Client: The target is an SMP-30/Gluconolactonase/LRE-like region domain-containing protein from Percomorphaceae.

Target sequence: MMSSVKVECVIKAGALIGEGPLWEESQQTLMFVDIAGQKIHRWRPTTNQSESVETEDFVSFVVPRVSGGYLAGMGRSIVAVEWSTQMMTSLVELDEDKPNNRLNDGKVDPRGRLLAGTMGREKRPAEVQRQQGSLFSVTSDLSVTKHLTQVTSPLITR

Starting minibinder: LEEEVIEFVRKKLKTDGIYDFRILKVLGPERPGDKSLIYLVNVENLDTGEREVSIVVRLRKKESN

A model of the two together, with the target as the first chain:
Amino acid sequence: MMSSVKVECVIKAGALIGEGPLWEESQQTLMFVDIAGQKIHRWRPTTNQSESVETEDFVSFVVPRVSGGYLAGMGRSIVAVEWSTQMMTSLVELDEDKPNNRLNDGKVDPRGRLLAGTMGREKRPAEVQRQQGSLFSVTSDLSVTKHLTQVTSPLITR
Amino acid sequence: LEEEVIEFVRKKLKTDGIYDFRILKVLGPERPGDKSLIYLVNVENLDTGEREVSIVVRLRKKESN
Repeated sequence: MMSSVKVECVIKAGALIGEGPLWEESQQTLMFVDIAGQKIHRWRPTTNQSESVETEDFVSFVVPRVSGGYLAGMGRSIVAVEWSTQMMTSLVELDEDKPNNRLNDGKVDPRGRLLAGTMGREKRPAEVQRQQGSLFSVTSDLSVTKHLTQVTSPLITR
Repeated sequence: LEEEVIEFVRKKLKTDGIYDFRILKVLGPERPGDKSLIYLVNVENLDTGEREVSIVVRLRKKESN
């Protein structure tokens, strides 16, 4: 037996649908979102402190911003989040010609670009609007490039 | 092992009185350092239909000979 693993704790996060966990080294916290609960969570394991910020629409991802604060995907908007004030400022709106779409996923690539996908919202339970989504990249100067169109649920991989 | 993470969630749920449940998704690990792993586990209570998320922290012990 080369190693052993010990589980130290199991903690209730107070979230309904948890997604996008990301460790933020500078803060020593775990970031994640509750998509349908419309919250961005920040949890500090050393103190078991949990903080959250409410969003006005489904939030699909959160990532640290190089300039400080965070970026999040809220509805069809990429927003800047200032944690201390809970202020959210829309930086980019995607899929402006498809008002029923929402952001589905988002990740920062090794070059610092945000890769973000959109999808159609459900009209009925379990019925996703097909071929409404697109894949985008957003650079730090907020330039947007659309890479794929007419996808149902874009998969962001590296 | 991911199975150990799931088993610990099962134990916690049963301790909390939840016996009929489904593990929906395991996310992670996030790696805060070289010895710890953090997972999110999405769970559905099959009796109530309610959902919840558990955070699981795993620490590696020293390797034994």

Consultant: All structures and binding outcomes here are computed predictions, not assay measurements.

Client: What does L59R, in the binder's third strand, do?

Consultant: It is predicted to improve binding and becomes the template, the design that further mutations build on. The pose shifts, moving this residue's backbone hydrogen bond from target Lys6 to Ser4. Binder Val53 reaches target Phe32 and binder Ile55 reaches target Leu30, while binder Asp16 loses its salt bridge to target Lys12. The benefit may come from this repositioning.

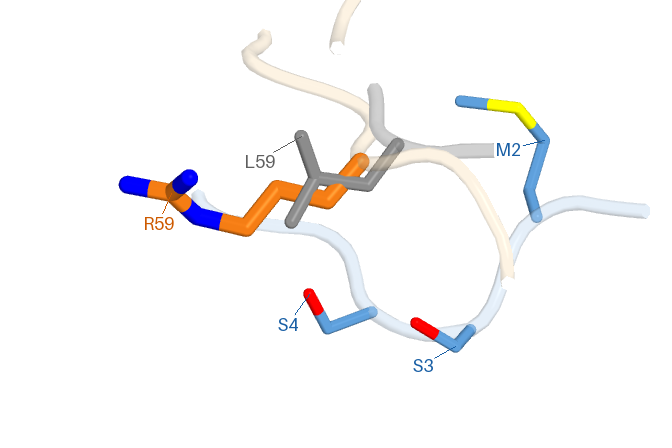
L59R near target Met2, Ser3 and Ser4, with the old binder laid onto the new pose, the old side chain gray, the new orange and target residues blue. Throughout, dashed lines are the polar contacts of just the one model drawn; the text goes by what most predictions agree on, which may be fewer bonds.

Client: How about N42L in the second strand with I55F in the third?

Consultant: The pair is predicted to bind worse, so the template stays. Phe55 adds contact with target Phe32, but leucine cannot replace Asn42's side-chain hydrogen bond to the target's Gly18 backbone. Binder Glu30 also loses its bond to target Trp23. Those polar losses may outweigh the extra packing.

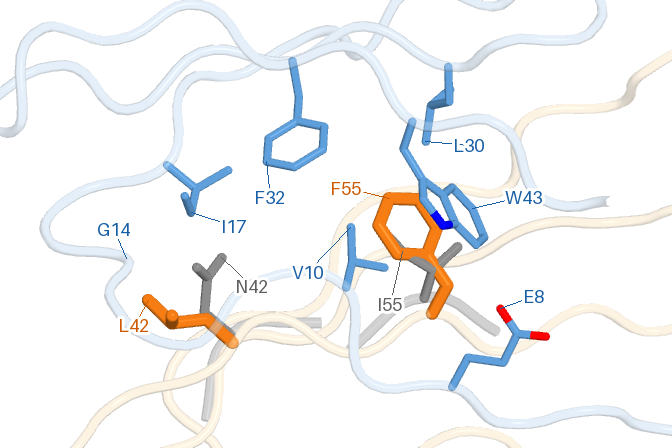
I55F and N42L with target Val10, Gly14, Ile17, Leu30, Phe32 and Trp43.

Client: And I55L with V57R, both in the third strand?

Consultant: This is predicted to bind more tightly and becomes the template. The pose shifts again. Leu55 pairs its backbone with target Val10 and Ile11 instead of Glu8, and nestles against Ile11, Leu30, Phe32 and Trp43. Arg57 trades valine's contact with target Trp43 for a salt bridge to Glu8. Both chemistries suit their surroundings, but their contributions cannot be separated.

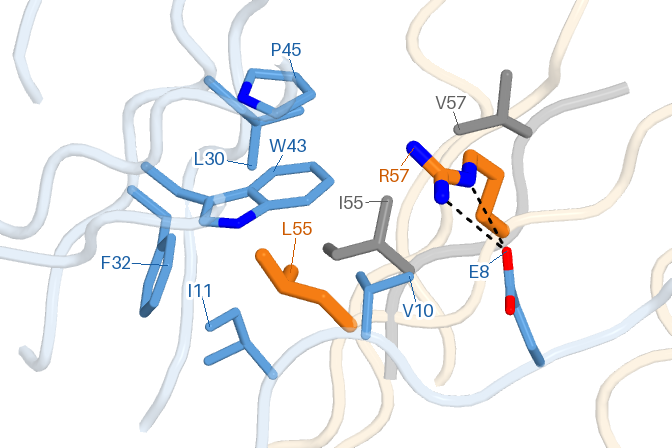
I55L and V57R with target Glu8, Val10, Ile11, Leu30, Phe32 and Trp43.

Client: What happens with K25Y, in the first strand, and V53L?

Consultant: They are predicted to impair binding severely and are dropped. No reliable pose emerges. In the template, Lys25 forms a salt bridge with target Glu19, and Val53 fits against target Ala15 and Phe32. Lost charge or added bulk could be responsible.

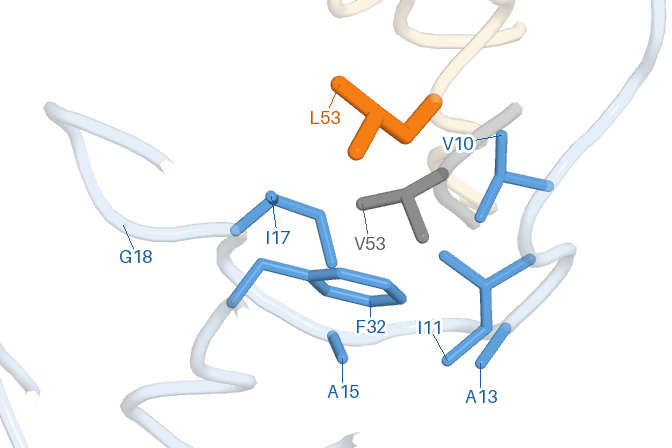
V53L with target Ala13, Ala15, Gly18 and Phe32.

Client: What about R31S in the loop and E52F in the third strand?

Consultant: That variant is inferior by the score and is set aside. Residue 31 only grazes target Trp23 either way. Phe52 still touches target Lys12 but cannot form glutamate's salt bridge, and binder Asp16's bridge to that lysine, present in the template, also disappears. The lysine may need an acidic partner.

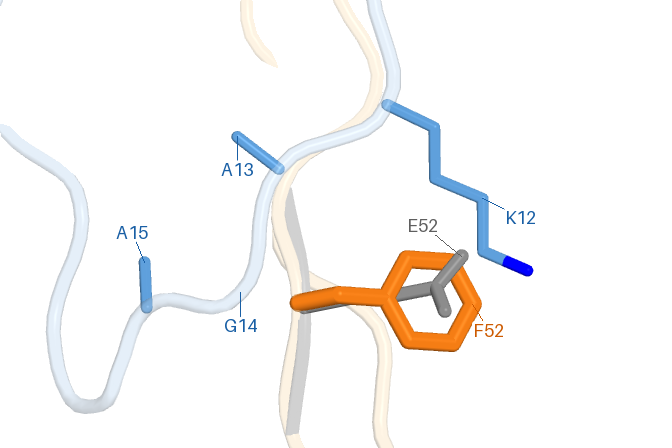
E52F with target Lys12, Ala13, Gly14 and Ala15.

Client: How do L27M, in the first strand, and R57K fare?

Consultant: They are predicted to bind far more weakly, leaving the template unchanged. Met27 keeps leucine's contacts with target Glu19 and Pro21. Lys57 retains the backbone bond to target Glu8 but loses the salt bridge and the contact with Val10. Positive charge alone seems insufficient, though methionine may share responsibility.

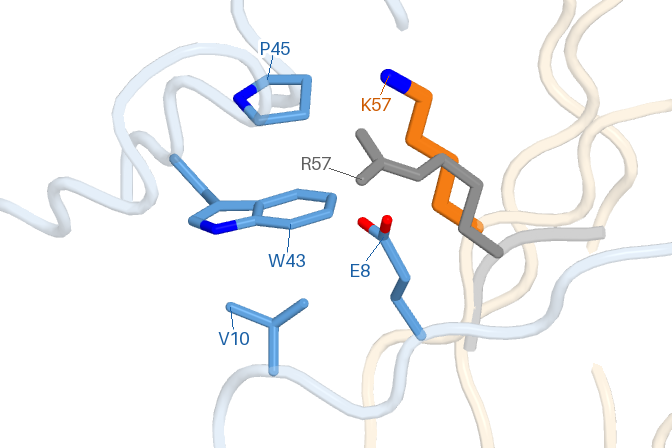
R57K with target Glu8, Val10, Trp43 and Pro45.

Client: And R60H, at the end of the third strand?

Consultant: Predicted binding is essentially unchanged, so arginine stays. It only brushes target Ser4 and Val5, and histidine's firmer contact with Val5 apparently adds little.

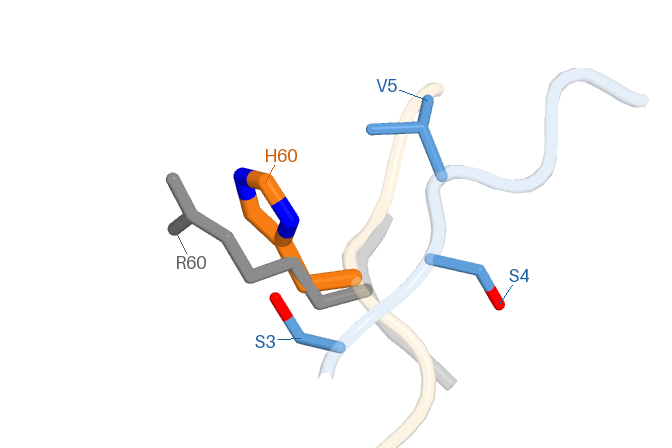
R60H with target Ser3, Ser4 and Val5.

Client: What comes of S54M, in that strand, with K61L just beyond it?

Consultant: The pair is superior by the score and becomes the template. Ser54 hardly reached the target, whereas the longer, nonpolar Met54 rests on target Cys9. Leu61 keeps lysine's contacts with target Ser4 and Lys6 while removing a positive charge near the latter. Either change could help.

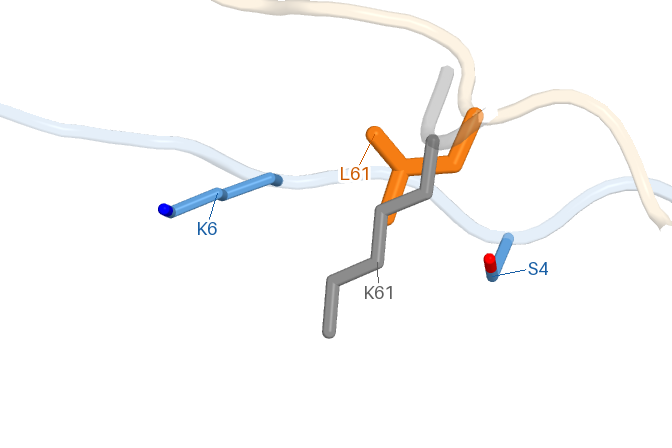
K61L with target Ser4 and Lys6.

Client: What if L27M accompanies L40M, in the second strand?

Consultant: This is predicted to diminish binding sharply and is not kept. Both methionines preserve the leucines' contacts around target Pro21, and Met40 adds target Glu19, while binder Ile38 leaves target Leu30. That hardly explains so large a drop, though flexible methionines may fit less snugly.

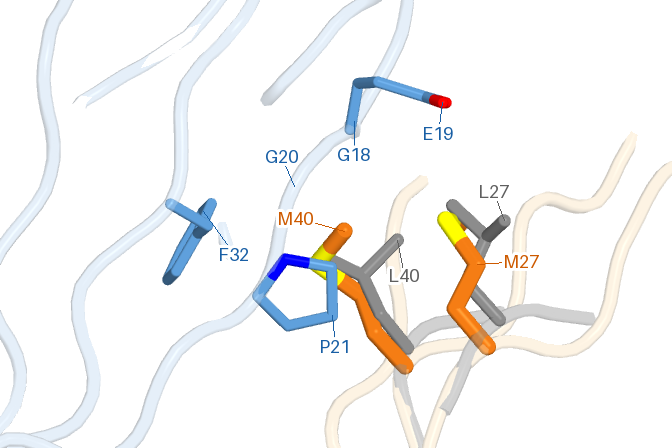
L40M and L27M with target Gly18, Glu19, Pro21 and Phe32.

Client: And F8E, in the helix, with R57V?

Consultant: They are predicted to bind worse, and the template holds. Phe8 covered target Val7, Glu8 and Cys9, but its replacement reaches only Val7. Val57 touches target Trp43 yet gives up the salt bridge to target Glu8. Losing aromatic cover and charge pairing could both matter.

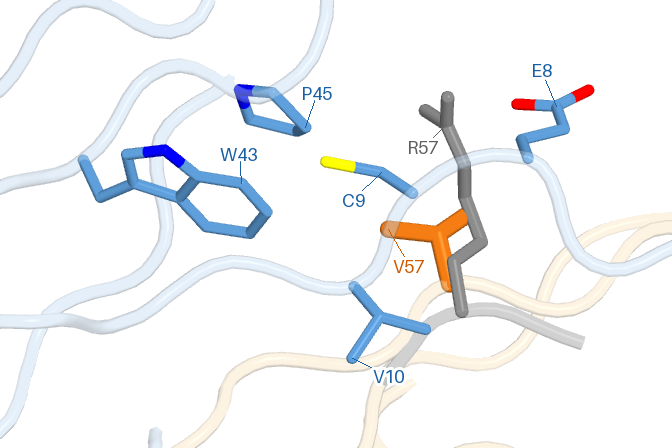
R57V with target Glu8, Cys9, Val10 and Trp43.

Client: What does L27Q do alone?

Consultant: It scores about the same, so leucine remains. Gln27 keeps the contacts with target Glu19 and Pro21 and adds hydrogen bonds to the target backbone at Gly18 and Gly20. These may merely offset the cost of taking a polar group out of water.

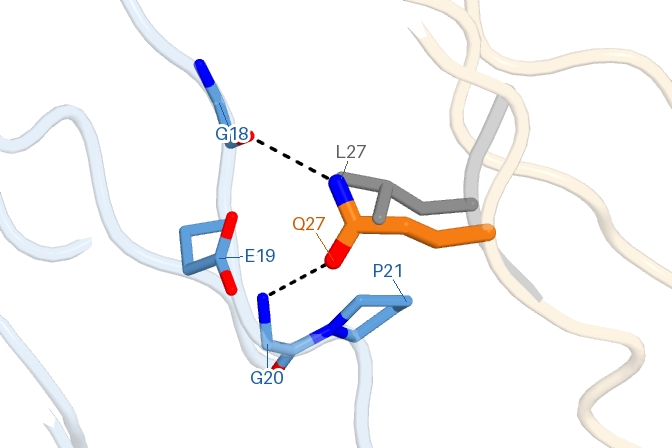
L27Q with target Gly18, Glu19, Gly20 and Pro21.

Client: And R51M, in the third strand?

Consultant: It is predicted to impair binding and is discarded. Methionine still lies against target Leu16, but arginine's hydrogen bond to that residue's backbone is gone, as is the backbone pairing with target Ala15. Nonpolar contact alone appears insufficient here.

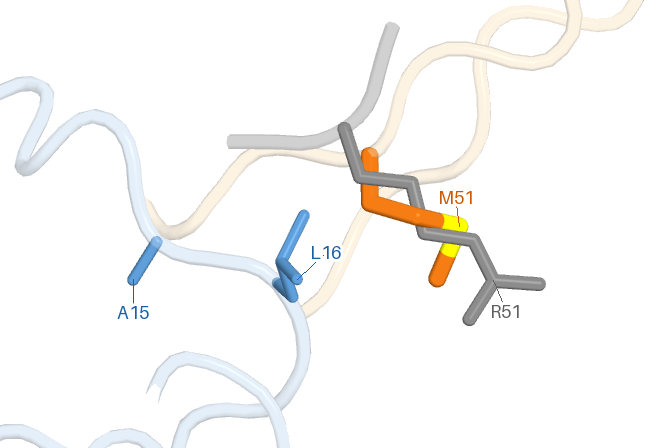
R51M with target Ala15 and Leu16.

Client: How about R60Y with L61D?

Consultant: Predicted binding is about level, so the template stays. Tyr60 gains contact with target Val5. Asp61 loses leucine's packing against target Ser4 and Lys6 but keeps the backbone bond to Ser4. This end seems tolerant, unless the effects cancel.

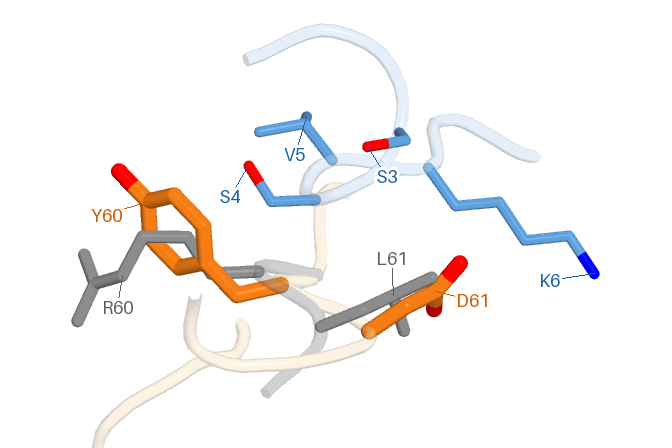
L61D and R60Y with target Ser4, Val5 and Lys6.

Client: What about L27V with V53S?

Consultant: The pair is predicted to bind much worse and is dropped. The shorter Val27 keeps target Pro21 but loses Glu19. Ser53 gains hydrogen bonds to the target's Ala15 and Gly18 backbone but loses Phe32, and binder Leu40 leaves target Pro21. The new bonds apparently cannot compensate for thinner packing.

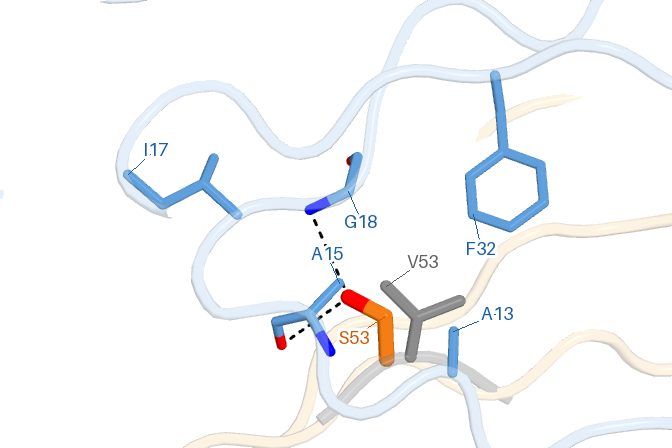
V53S with target Ala13, Ala15, Gly18 and Phe32.

Client: And L40Y with R51H?

Consultant: They are far inferior by the score and are not kept. No trustworthy pose is available. Tyrosine might crowd Leu40's site against target Gly18, Pro21 and Phe32, or histidine might miss Arg51's bond to target Leu16.

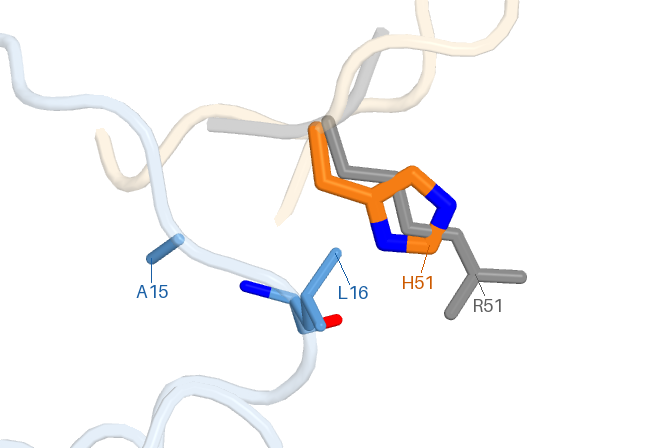
R51H with target Ala15 and Leu16, the variant laid onto the earlier design's pose.

Client: What do D16E in the helix and D34R in the loop do?

Consultant: They are predicted to boost binding and become the template. Glu16 keeps the salt bridge to target Lys12, while residue 34 has no stable target contact either way. Binder Lys12 gains contact with target Cys9, and binder Glu52 bonds to the target's Ala15 backbone. Glutamate's longer reach may help, but neither mutation is isolated.

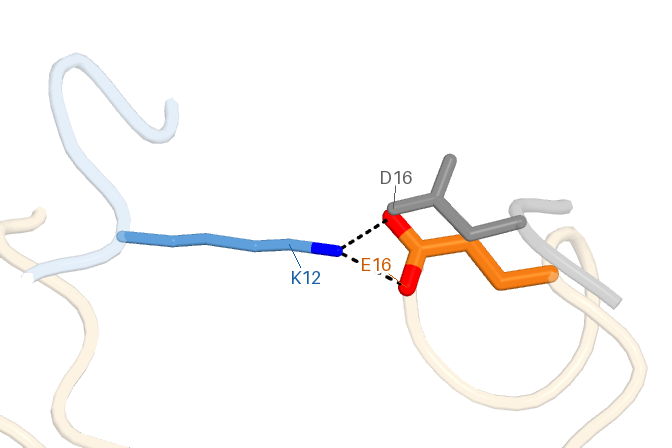
D16E with target Lys12.

Client: And E16Q with V53L?

Consultant: This is predicted to bind far more weakly, so the template remains. Neutral Gln16 loses the bridge to target Lys12, although binder Glu52 forms one. Leu53's backbone pairing slips from target Ala13 to Val10 and Ile11, and its side chain leaves Ala15 for Ile11 and Phe32. The larger residue may disturb the strand's alignment.

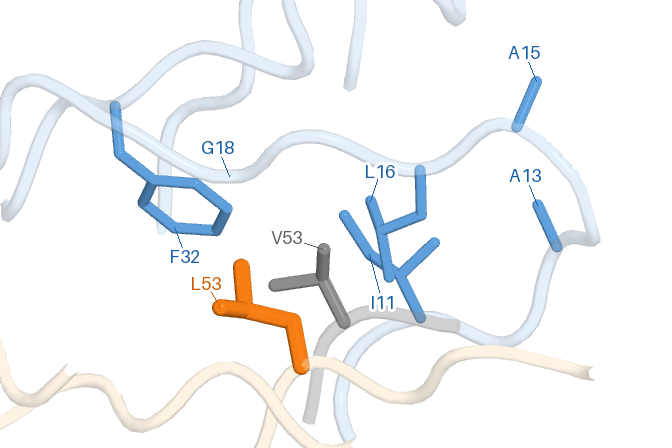
V53L with target Ile11, Ala13, Ala15, Gly18 and Phe32.

Client: How does E30L, in the loop, do with R57K?

Consultant: The combination is predicted to diminish binding and is set aside. Leucine at 30 still touches target Pro21, Leu22 and Leu30 but loses glutamate's packing and hydrogen bond with Trp23. Lys57 again lacks the salt bridge to target Glu8. Either polar loss could contribute.

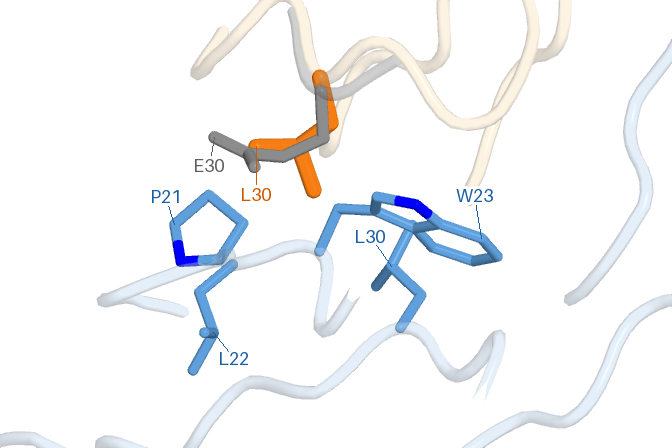
E30L with target Pro21, Leu22, Trp23 and Leu30.

Client: What about P32S, in the same loop, with L55I?

Consultant: They are predicted to impair binding greatly and are dropped. Ser32 still touches target Trp23, and Ile55 keeps leucine's contacts while adding target Val10. However, binder Glu30 stops packing against target Trp23, and binder Ile38 moves from target Trp43 to Trp23. A looser loop or different side-chain branching may be responsible, but the contacts do not settle it.

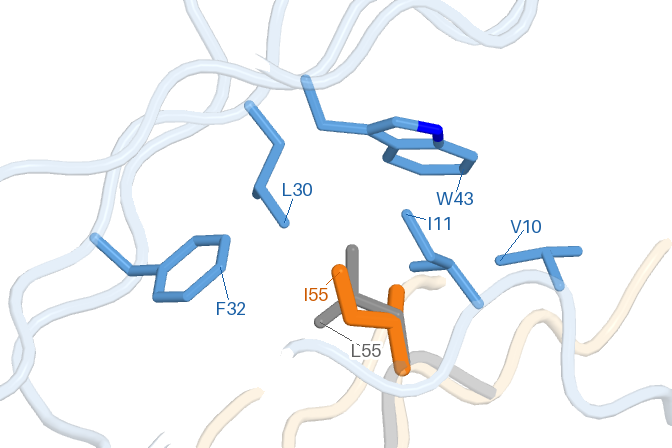
L55I with target Val10, Ile11, Leu30, Phe32 and Trp43.

Client: Which design is best overall?

Consultant: The template carrying D16E, D34R, S54M, I55L, V57R, L59R and K61L. It is predicted to bind far better than the start, with a confidently modelled interface.

Final sequence: LEEEVIEFVRKKLKTEGIYDFRILKVLGPERPGRKSLIYLVNVENLDTGEREVMLVRRRRLKESN

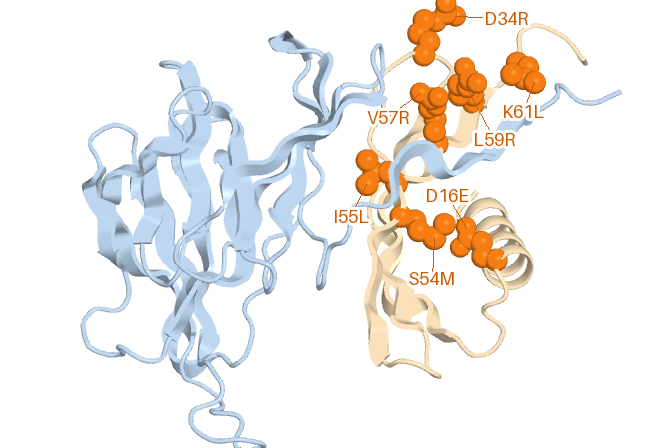
The final complex, with the target pale blue, the binder pale orange and side chains that differ from the start as orange spheres.

Client: So what does this target want from a binder?

Consultant: The predictions favor a binder strand that pairs its backbone along the target from Ser4 to Ala13. On that strand they favor compact Val53 near target Ala15, Met54 against target Cys9, and Leu55 against target Ile11, Leu30, Phe32 and Trp43. Nonpolar support comes from binder Phe8 over target Val7 to Cys9, binder Leu40 against target Pro21 and Phe32, and binder Pro32 on target Trp23.

Around this packing, they favor complementary charges: binder Arg57 and Arg59 with target Glu8, binder Glu16 with target Lys12, and binder Lys25 with target Glu19. Polar side chains suit binder positions 30, 42 and 52, which bond to the target's backbone, and arginine is preferred to methionine at 51. Binder position 27 accepts leucine or glutamine, while 60 and 61 appear forgiving.

The predictions argue against leucine or serine at binder position 53, methionine or valine at 27, lysine or valine replacing Arg57, and losing salt bridges or backbone hydrogen bonds for extra nonpolar contact. Most of these mutations come in pairs, so their individual effects remain inferences.